The surface this nanobody covered was mostly helical: a small hydrophobic patch lay beside a run of acidic side chains, with a few strands and loops off to one side. It belonged to ATP synthase subunit delta from Eubacteriales.

Target sequence: MSQISHNYAHVLYELHVSKEAITFTTEVLSLNPILLDVLKNPTIPCTQKYNVIDRIFPKELQNFLKVLCFHHSAALLPEILDDYISYSHEQEGILDAVLTYTIKPDPTTTNRIKEALKTKYQKQDVNLTMQEDPALLGGFLINADGQELDYSMRGRLKQLQQKLTWR

Starting nanobody: QVQLQESGGGLVQAGGSLRLSCAASRSLSSFRAMNWYRQPPGMQRELVATIYRGGLTDYADSVKGRFTISRDRARNTVYLQMNSLKPEDTGVYYCNARVSPSRYSGEQQYWGQGTQVTVSS

Every structure and every effect on binding described here came from computation, and none from an experiment. Residues are numbered sequentially along each chain, without an antibody numbering scheme. Each candidate carried one or more swaps in the nanobody and was compared with the baseline, the leading design at that point.

## Candidate 1: swaps in all three loops

R26S/L56K/S102I/Y104I was predicted to impair binding severely. In the baseline, the binder's Leu56, in CDR2, lay against the target's Thr26, Leu29, Ser30 and Pro78, while its Arg26 met Asn143 and its Ser102 and Tyr104 sat near Asp145. The candidate could not be placed reliably. A charged lysine seemed a poor match for the largely nonpolar patch, but any of the swaps could have contributed.

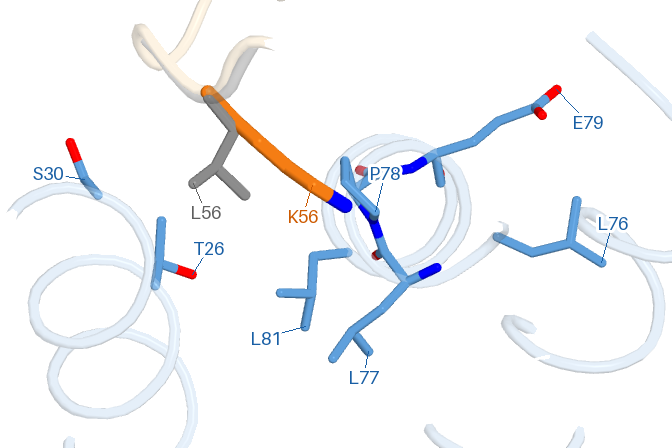
L56K laid onto the earlier pose near the target's Thr26, Ser30 and Pro78, with the old side chain gray, the new one orange and target residues blue. Dashes in these pictures mark polar contacts in a single prediction; the text follows the consensus of the predictions, so the two can differ.

## Candidate 2: a histidine, two acids and a ring

S30H/A33E/G55E/R98F was far inferior by the score, and its position on the target was uncertain. Of the residues replaced, only Arg98 in CDR3 had made firm contact, with the target's Met1. Adding two glutamates and removing an arginine made the binder more negative, which plausibly suited this acidic surface badly.

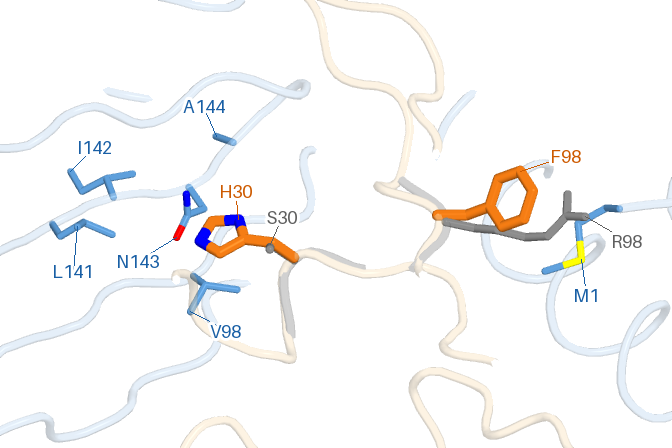
R98F and S30H laid onto the earlier pose, near the target's Met1, Val98 and Asn143.

## Candidate 3: tyrosine at 56

L56Y, on its own, was expected to give a much weaker binder. No trustworthy pose emerged to replace the one in which leucine nestled between the target's Leu29 and Pro78. Tyrosine's rigid ring and polar tip may have fitted that spot poorly.

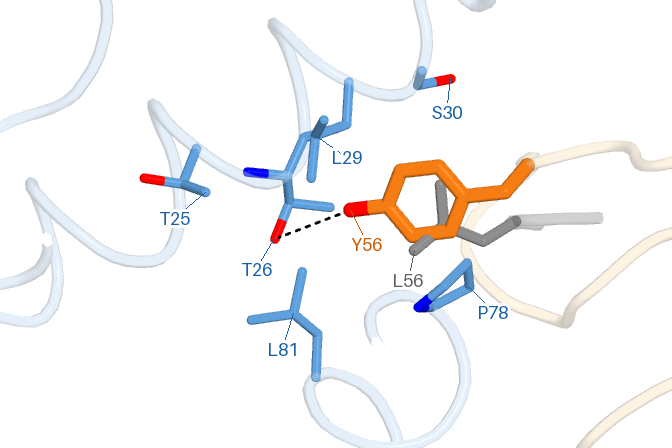
L56Y beside the target's Thr26, Leu29, Ser30 and Pro78.

## Candidate 4: serine at 32

R32S was predicted to be damaging. Arg32, in CDR1, had rested against the target's Met1 and formed salt bridges with Asp82 and Asp83; with serine, the complex was too uncertain to read. A short, neutral side chain cannot make those bridges, which was the likely cost.

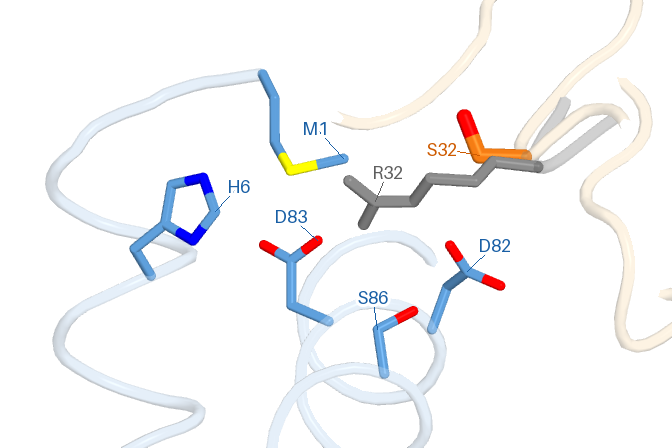
R32S with the target's Met1, Asp82 and Asp83.

## Candidate 5: swaps in CDR2 and CDR3

Y52N/T57V/R98T/Y104M was inferior by the score and yielded no dependable pose. The binder's Tyr52 had covered the target's Pro78, Glu79 and Asp82, and Arg98 had met Met1, whereas Thr57 and Tyr104 only brushed the surface. Losing the broad ring at 52 was a reasonable suspect, though it was not tested alone.

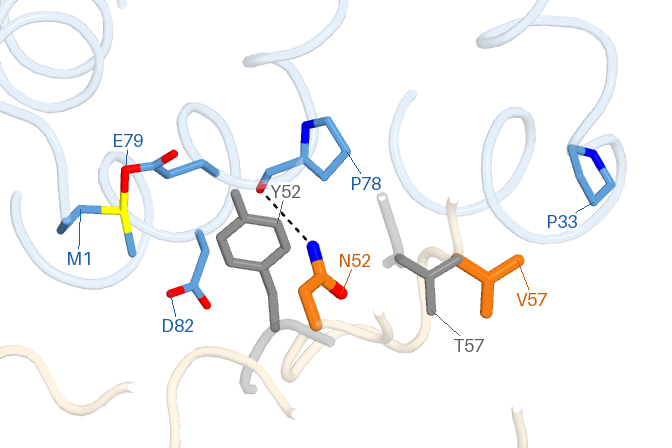
Y52N and T57V near the target's Pro33, Pro78, Glu79 and Asp82.

## Candidate 6: three aliphatics and a tyrosine

R32V/A33V/Y52L/E107Y was predicted to be very damaging. Ala33 and Glu107 had contributed little contact, but the other two swaps removed both the bridges to the target's Asp82 and Asp83 and the ring over Pro78. That double loss may explain why no convincing arrangement was found.

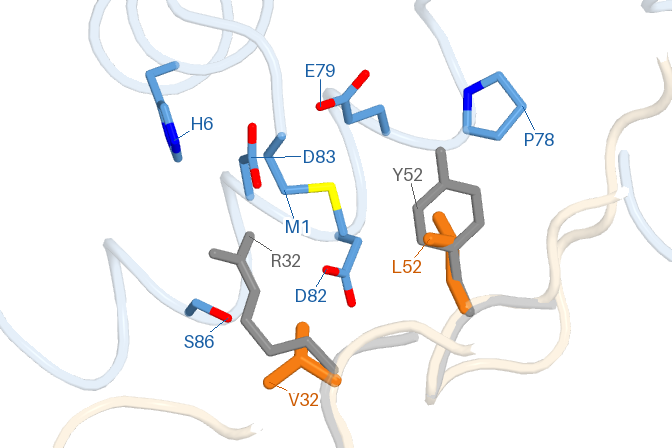
R32V and Y52L laid onto the earlier pose, facing the target's Pro78, Glu79, Asp82 and Asp83.

## Candidate 7: tryptophan at 52

Y52W was predicted to improve binding greatly, and it became the baseline. Tryptophan lay on the same target residues as tyrosine had: Pro78, Glu79 and Asp82. Its larger face probably covered the proline ring and the nonpolar stems of the acids more fully. The binder's Arg32 also gained a salt bridge to Glu79, although its Asp58 and Glu107 now sat near like charges, the target's Asp37 and Glu79 respectively.

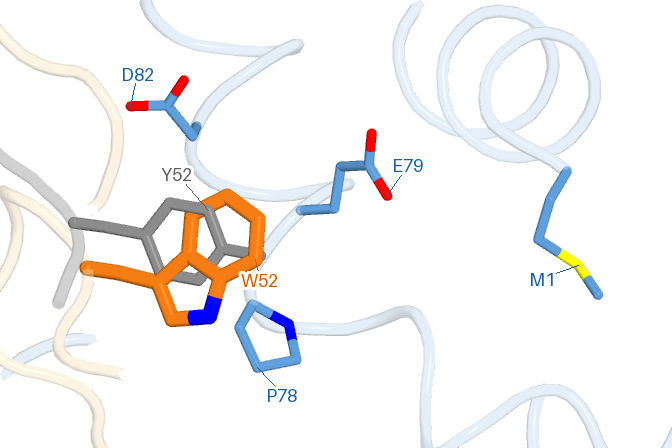
Y52W against the target's Pro78, Glu79 and Asp82.

## Candidate 8: four larger side chains

S27Q/G55R/L56F/S100Q was expected to be a far weaker binder. Yet the new Arg55 formed a salt bridge with the target's Glu27, and Phe56 added Leu81 to leucine's old partners. Gln100 made no steady contact. The pose shifted, however: Gln27 hydrogen-bonded to the target's Thr100 and Asn143 instead of Gln131, and the binder's Arg73 and Asn76 lost their bonds to Gln131 too. The new contacts apparently did not make up for that displacement.

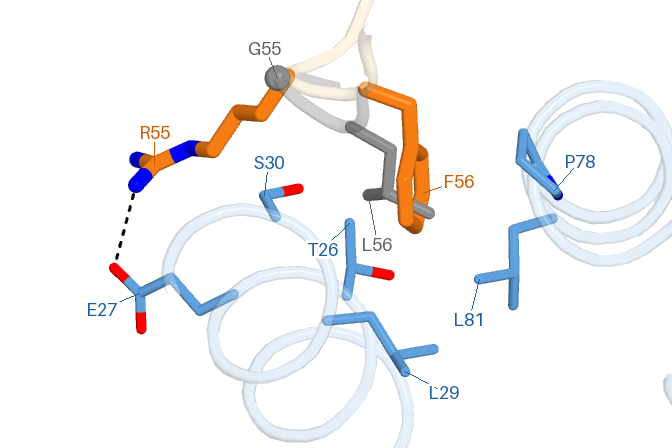
L56F and G55R with the target's Glu27, Leu29, Pro78 and Leu81.

## Candidate 9: mainly CDR2

W52Y/L56G/D58L/Q108N was far inferior by the score, with no reliable placement. It undid the tryptophan, stripped away the side chain facing the target's Leu29, and removed Asp58's salt bridge to the target's Lys40. Gln108 had had no steady partner. Three CDR2 contacts changed together, so their shares could not be separated.

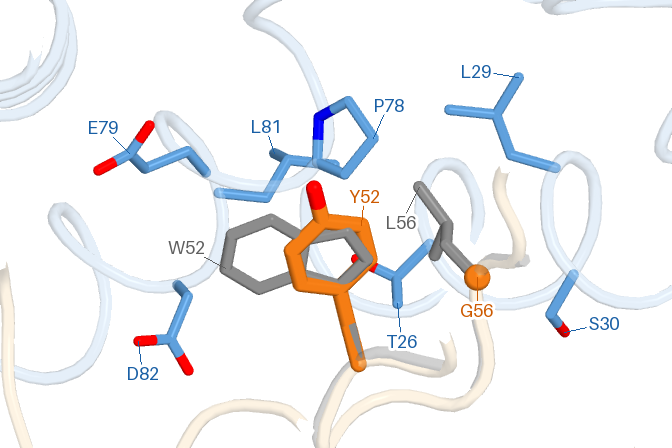
W52Y and L56G laid onto the earlier pose, near the target's Leu29, Pro78, Glu79 and Asp82.

## Candidate 10: rearranged charges

S27N/R32E/W52R/R98S was predicted to impair binding heavily, and the pose was unresolved. In the baseline, Arg32 bridged to the target's Glu79, Asp82 and Asp83, Arg98 bridged to Glu79, and Ser27 bonded to Gln131. Glutamate at 32 would have faced a cluster of like charges, and an arginine in place of the tryptophan evidently did not compensate.

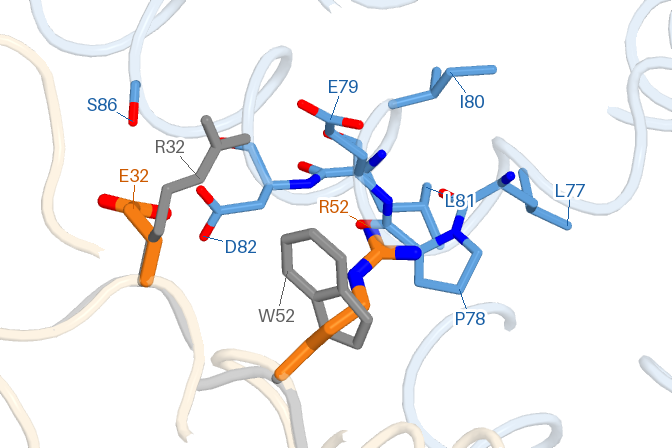
R32E and W52R laid onto the earlier pose, beside the target's Pro78, Glu79 and Asp82.

## Candidate 11: arginine at 101

P101R was inferior by the score. Proline, in CDR3, had made no steady contact, and arginine only grazed the target's Asp145 and Gly146. Elsewhere the binder's Arg26 gained a salt bridge to Glu148, its Gly55 backbone bonded to Ser30, and two like-charge encounters disappeared. These contacts did not explain the decline.

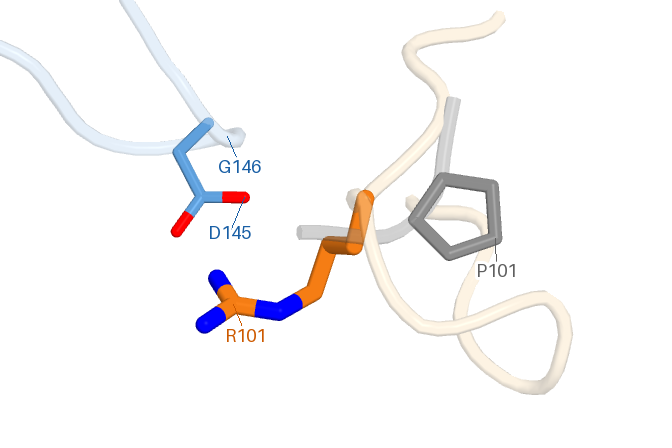
P101R near the target's Asp145 and Gly146, with the old binder laid onto the new pose.

## Candidate 12: tyrosine at 56, alongside Trp52

L56Y, now made in the tryptophan baseline, was predicted to be strongly damaging. This time the contacts were readable: tyrosine kept the target's Pro78 and reached Leu36, but gave up Thr26, Leu29 and Ser30. The ring seemed unable to settle where leucine had.

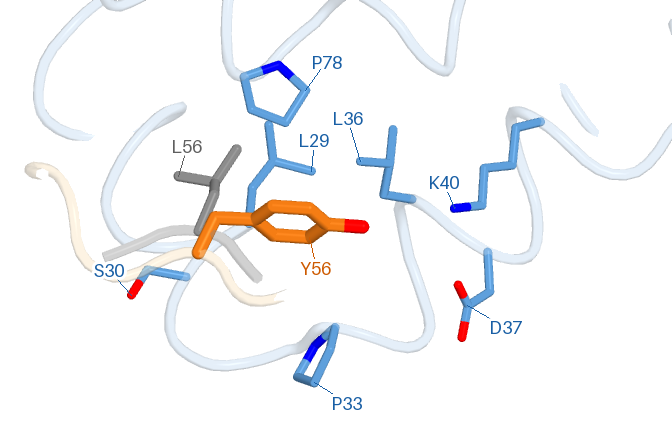
L56Y among the target's Leu29, Ser30, Leu36 and Pro78.

## Candidate 13: two swaps each in CDR2 and CDR3

G54L/L56I/V99Y/P101R was superior by the score, and all four swaps were carried forward. Where glycine had only skimmed the target's Thr26 and Ser30, Leu54 pressed against Leu81, Asp82 and Ile85. Ile56 kept Leu29, Ser30 and Pro78, letting go of Thr26. In CDR3, Arg101 now rested on Asp145 and Gly146, and Tyr99 brushed Gly146. The binder's Arg73 lost its backbone bond to Gln131.

Added hydrophobic burial at 54 was an attractive explanation, especially as P101R alone had been unfavorable, but no candidate isolated it.

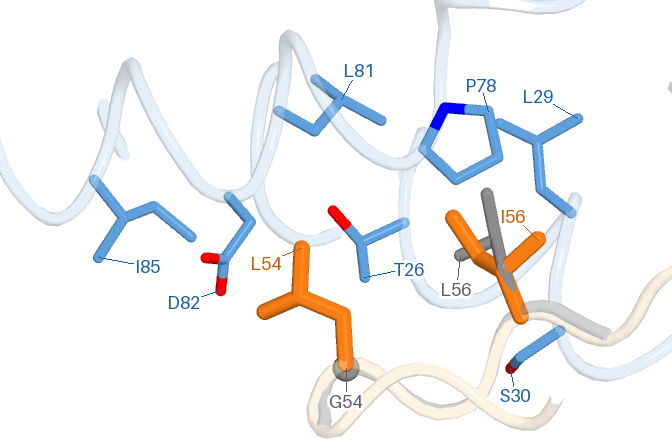
L56I and G54L against the target's Leu29, Pro78, Leu81 and Ile85.

## Candidate 14: lysine at 32

R32K was predicted to be tolerated, with essentially no change, so arginine stayed. Lysine kept the salt bridges to the target's Glu79 and Asp83 and lost the one to Asp82. Taken with the serine result, this suggested that a long, positive side chain mattered more than the exact set of bridges.

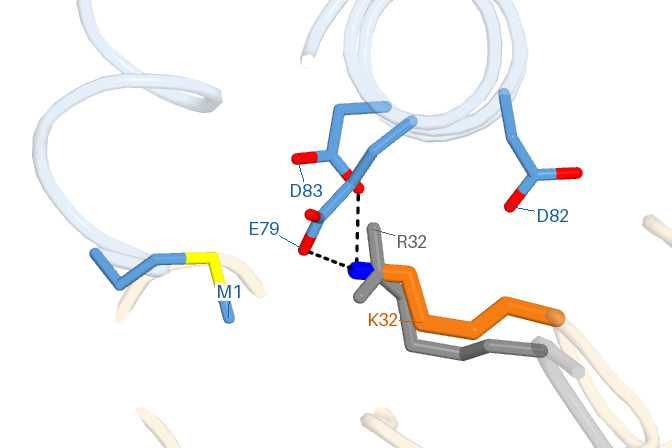
R32K facing the target's Glu79, Asp82 and Asp83.

## Candidate 15: serine at 57

T57S was about level with the baseline by the score and was not adopted. Both side chains made only glancing contact with the target's Pro33 and Leu36, so threonine's extra methyl group probably did little at the interface.

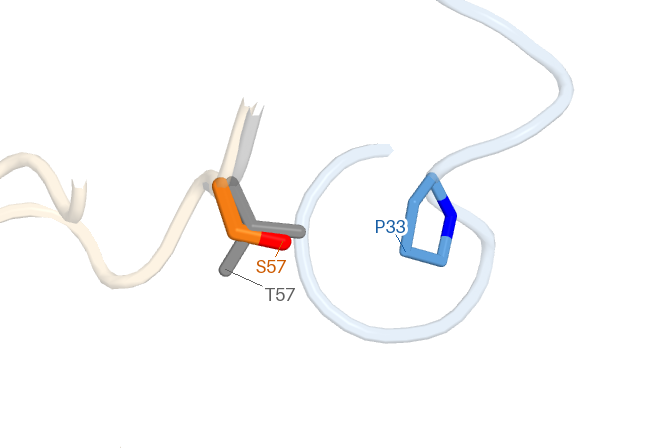
T57S beside the target's Pro33.

## Candidate 16: four smaller side chains

W52L/L54G/I56G/R101P was expected to bind much more weakly, and it could not be positioned with any certainty. The binder lost its ring over the target's Pro78, its side chains against Leu29, Leu81 and Ile85, and its arginine at Asp145. Earlier baselines had managed with Gly54 and Pro101, which pointed toward 52 and 56, or toward the combined loss.

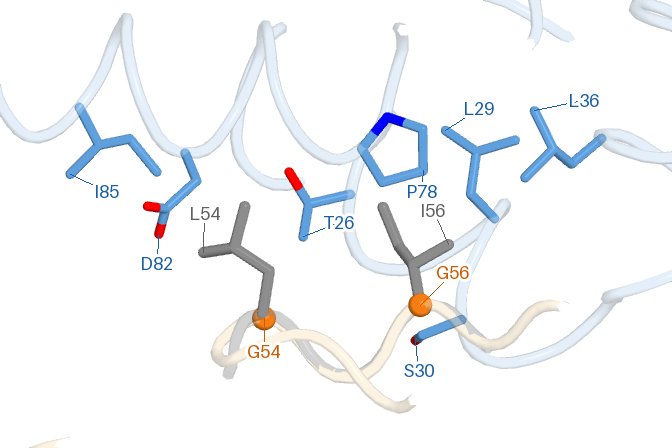
L54G and I56G laid onto the earlier pose, near the target's Leu29, Pro78 and Ile85.

## Candidate 17: tyrosine at 103

R103Y was predicted to be advantageous and was kept. Arginine, in CDR3, had leaned on the target's Tyr87 and formed a salt bridge with Glu90. Tyrosine gave up that bridge, but hydrogen-bonded to His6 and His10 and lay against His6, Asp83, Ser86 and Tyr87. The binder's Tyr104 also gained a bond to Gln91, and Trp52 regained contact with Asp82. A ring with a hydroxyl seemed to suit this partly aromatic, partly polar site better than a flexible charge.

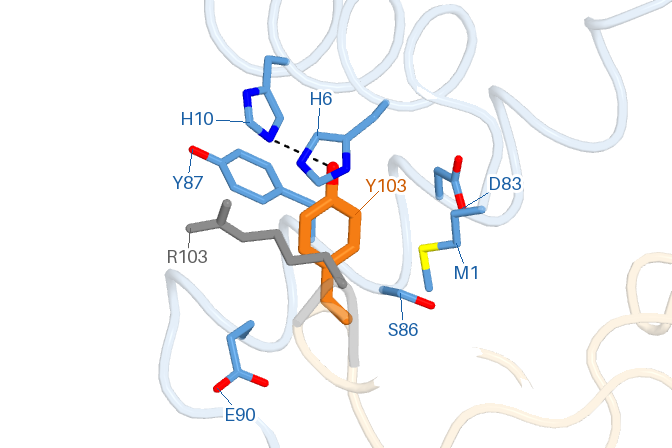
R103Y among the target's His6, His10, Asp83, Ser86 and Tyr87.

## What the target asked for

That candidate was the best overall, carrying Y52W/G54L/L56I/V99Y/P101R/R103Y. It was far superior to the starting nanobody by the score, and its interface was modelled with confidence.

Final nanobody: QVQLQESGGGLVQAGGSLRLSCAASRSLSSFRAMNWYRQPPGMQRELVATIWRLGITDYADSVKGRFTISRDRARNTVYLQMNSLKPEDTGVYYCNARYSRSYYSGEQQYWGQGTQVTVSS

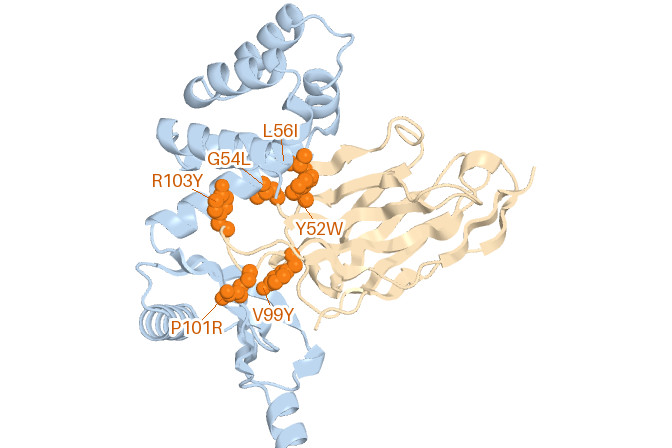
The whole final complex, with the target pale blue, the binder pale orange and side chains that differ from the start as orange spheres.

The predictions favored a nonpolar face on CDR2: tryptophan at 52 over the target's Pro78, leucine or isoleucine at 56 beside Leu29 and, less certainly, leucine at 54 against Leu81 and Ile85. They favored arginine or lysine at 32, facing the acidic cluster of Glu79, Asp82 and Asp83, and tyrosine at 103, reaching His6 and His10.

Supporting contacts, not isolated as gains, ringed this core. The binder's Arg53, Arg98 and Arg101 paired with the target's Asp82, Glu79 and Asp145 respectively, its Asp58 with Lys40, and its Lys64 with Asp37. Its Ser27 and Asn76 hydrogen-bonded to Gln131.

The predictions argued most directly against tyrosine at 56, serine at 32, and arginine at 101 introduced alone. On the weaker evidence of combined swaps, they also discouraged giving up the aromatic ring at 52, putting glycine, lysine or phenylalanine at 56, and turning acidic side chains toward an already acidic surface.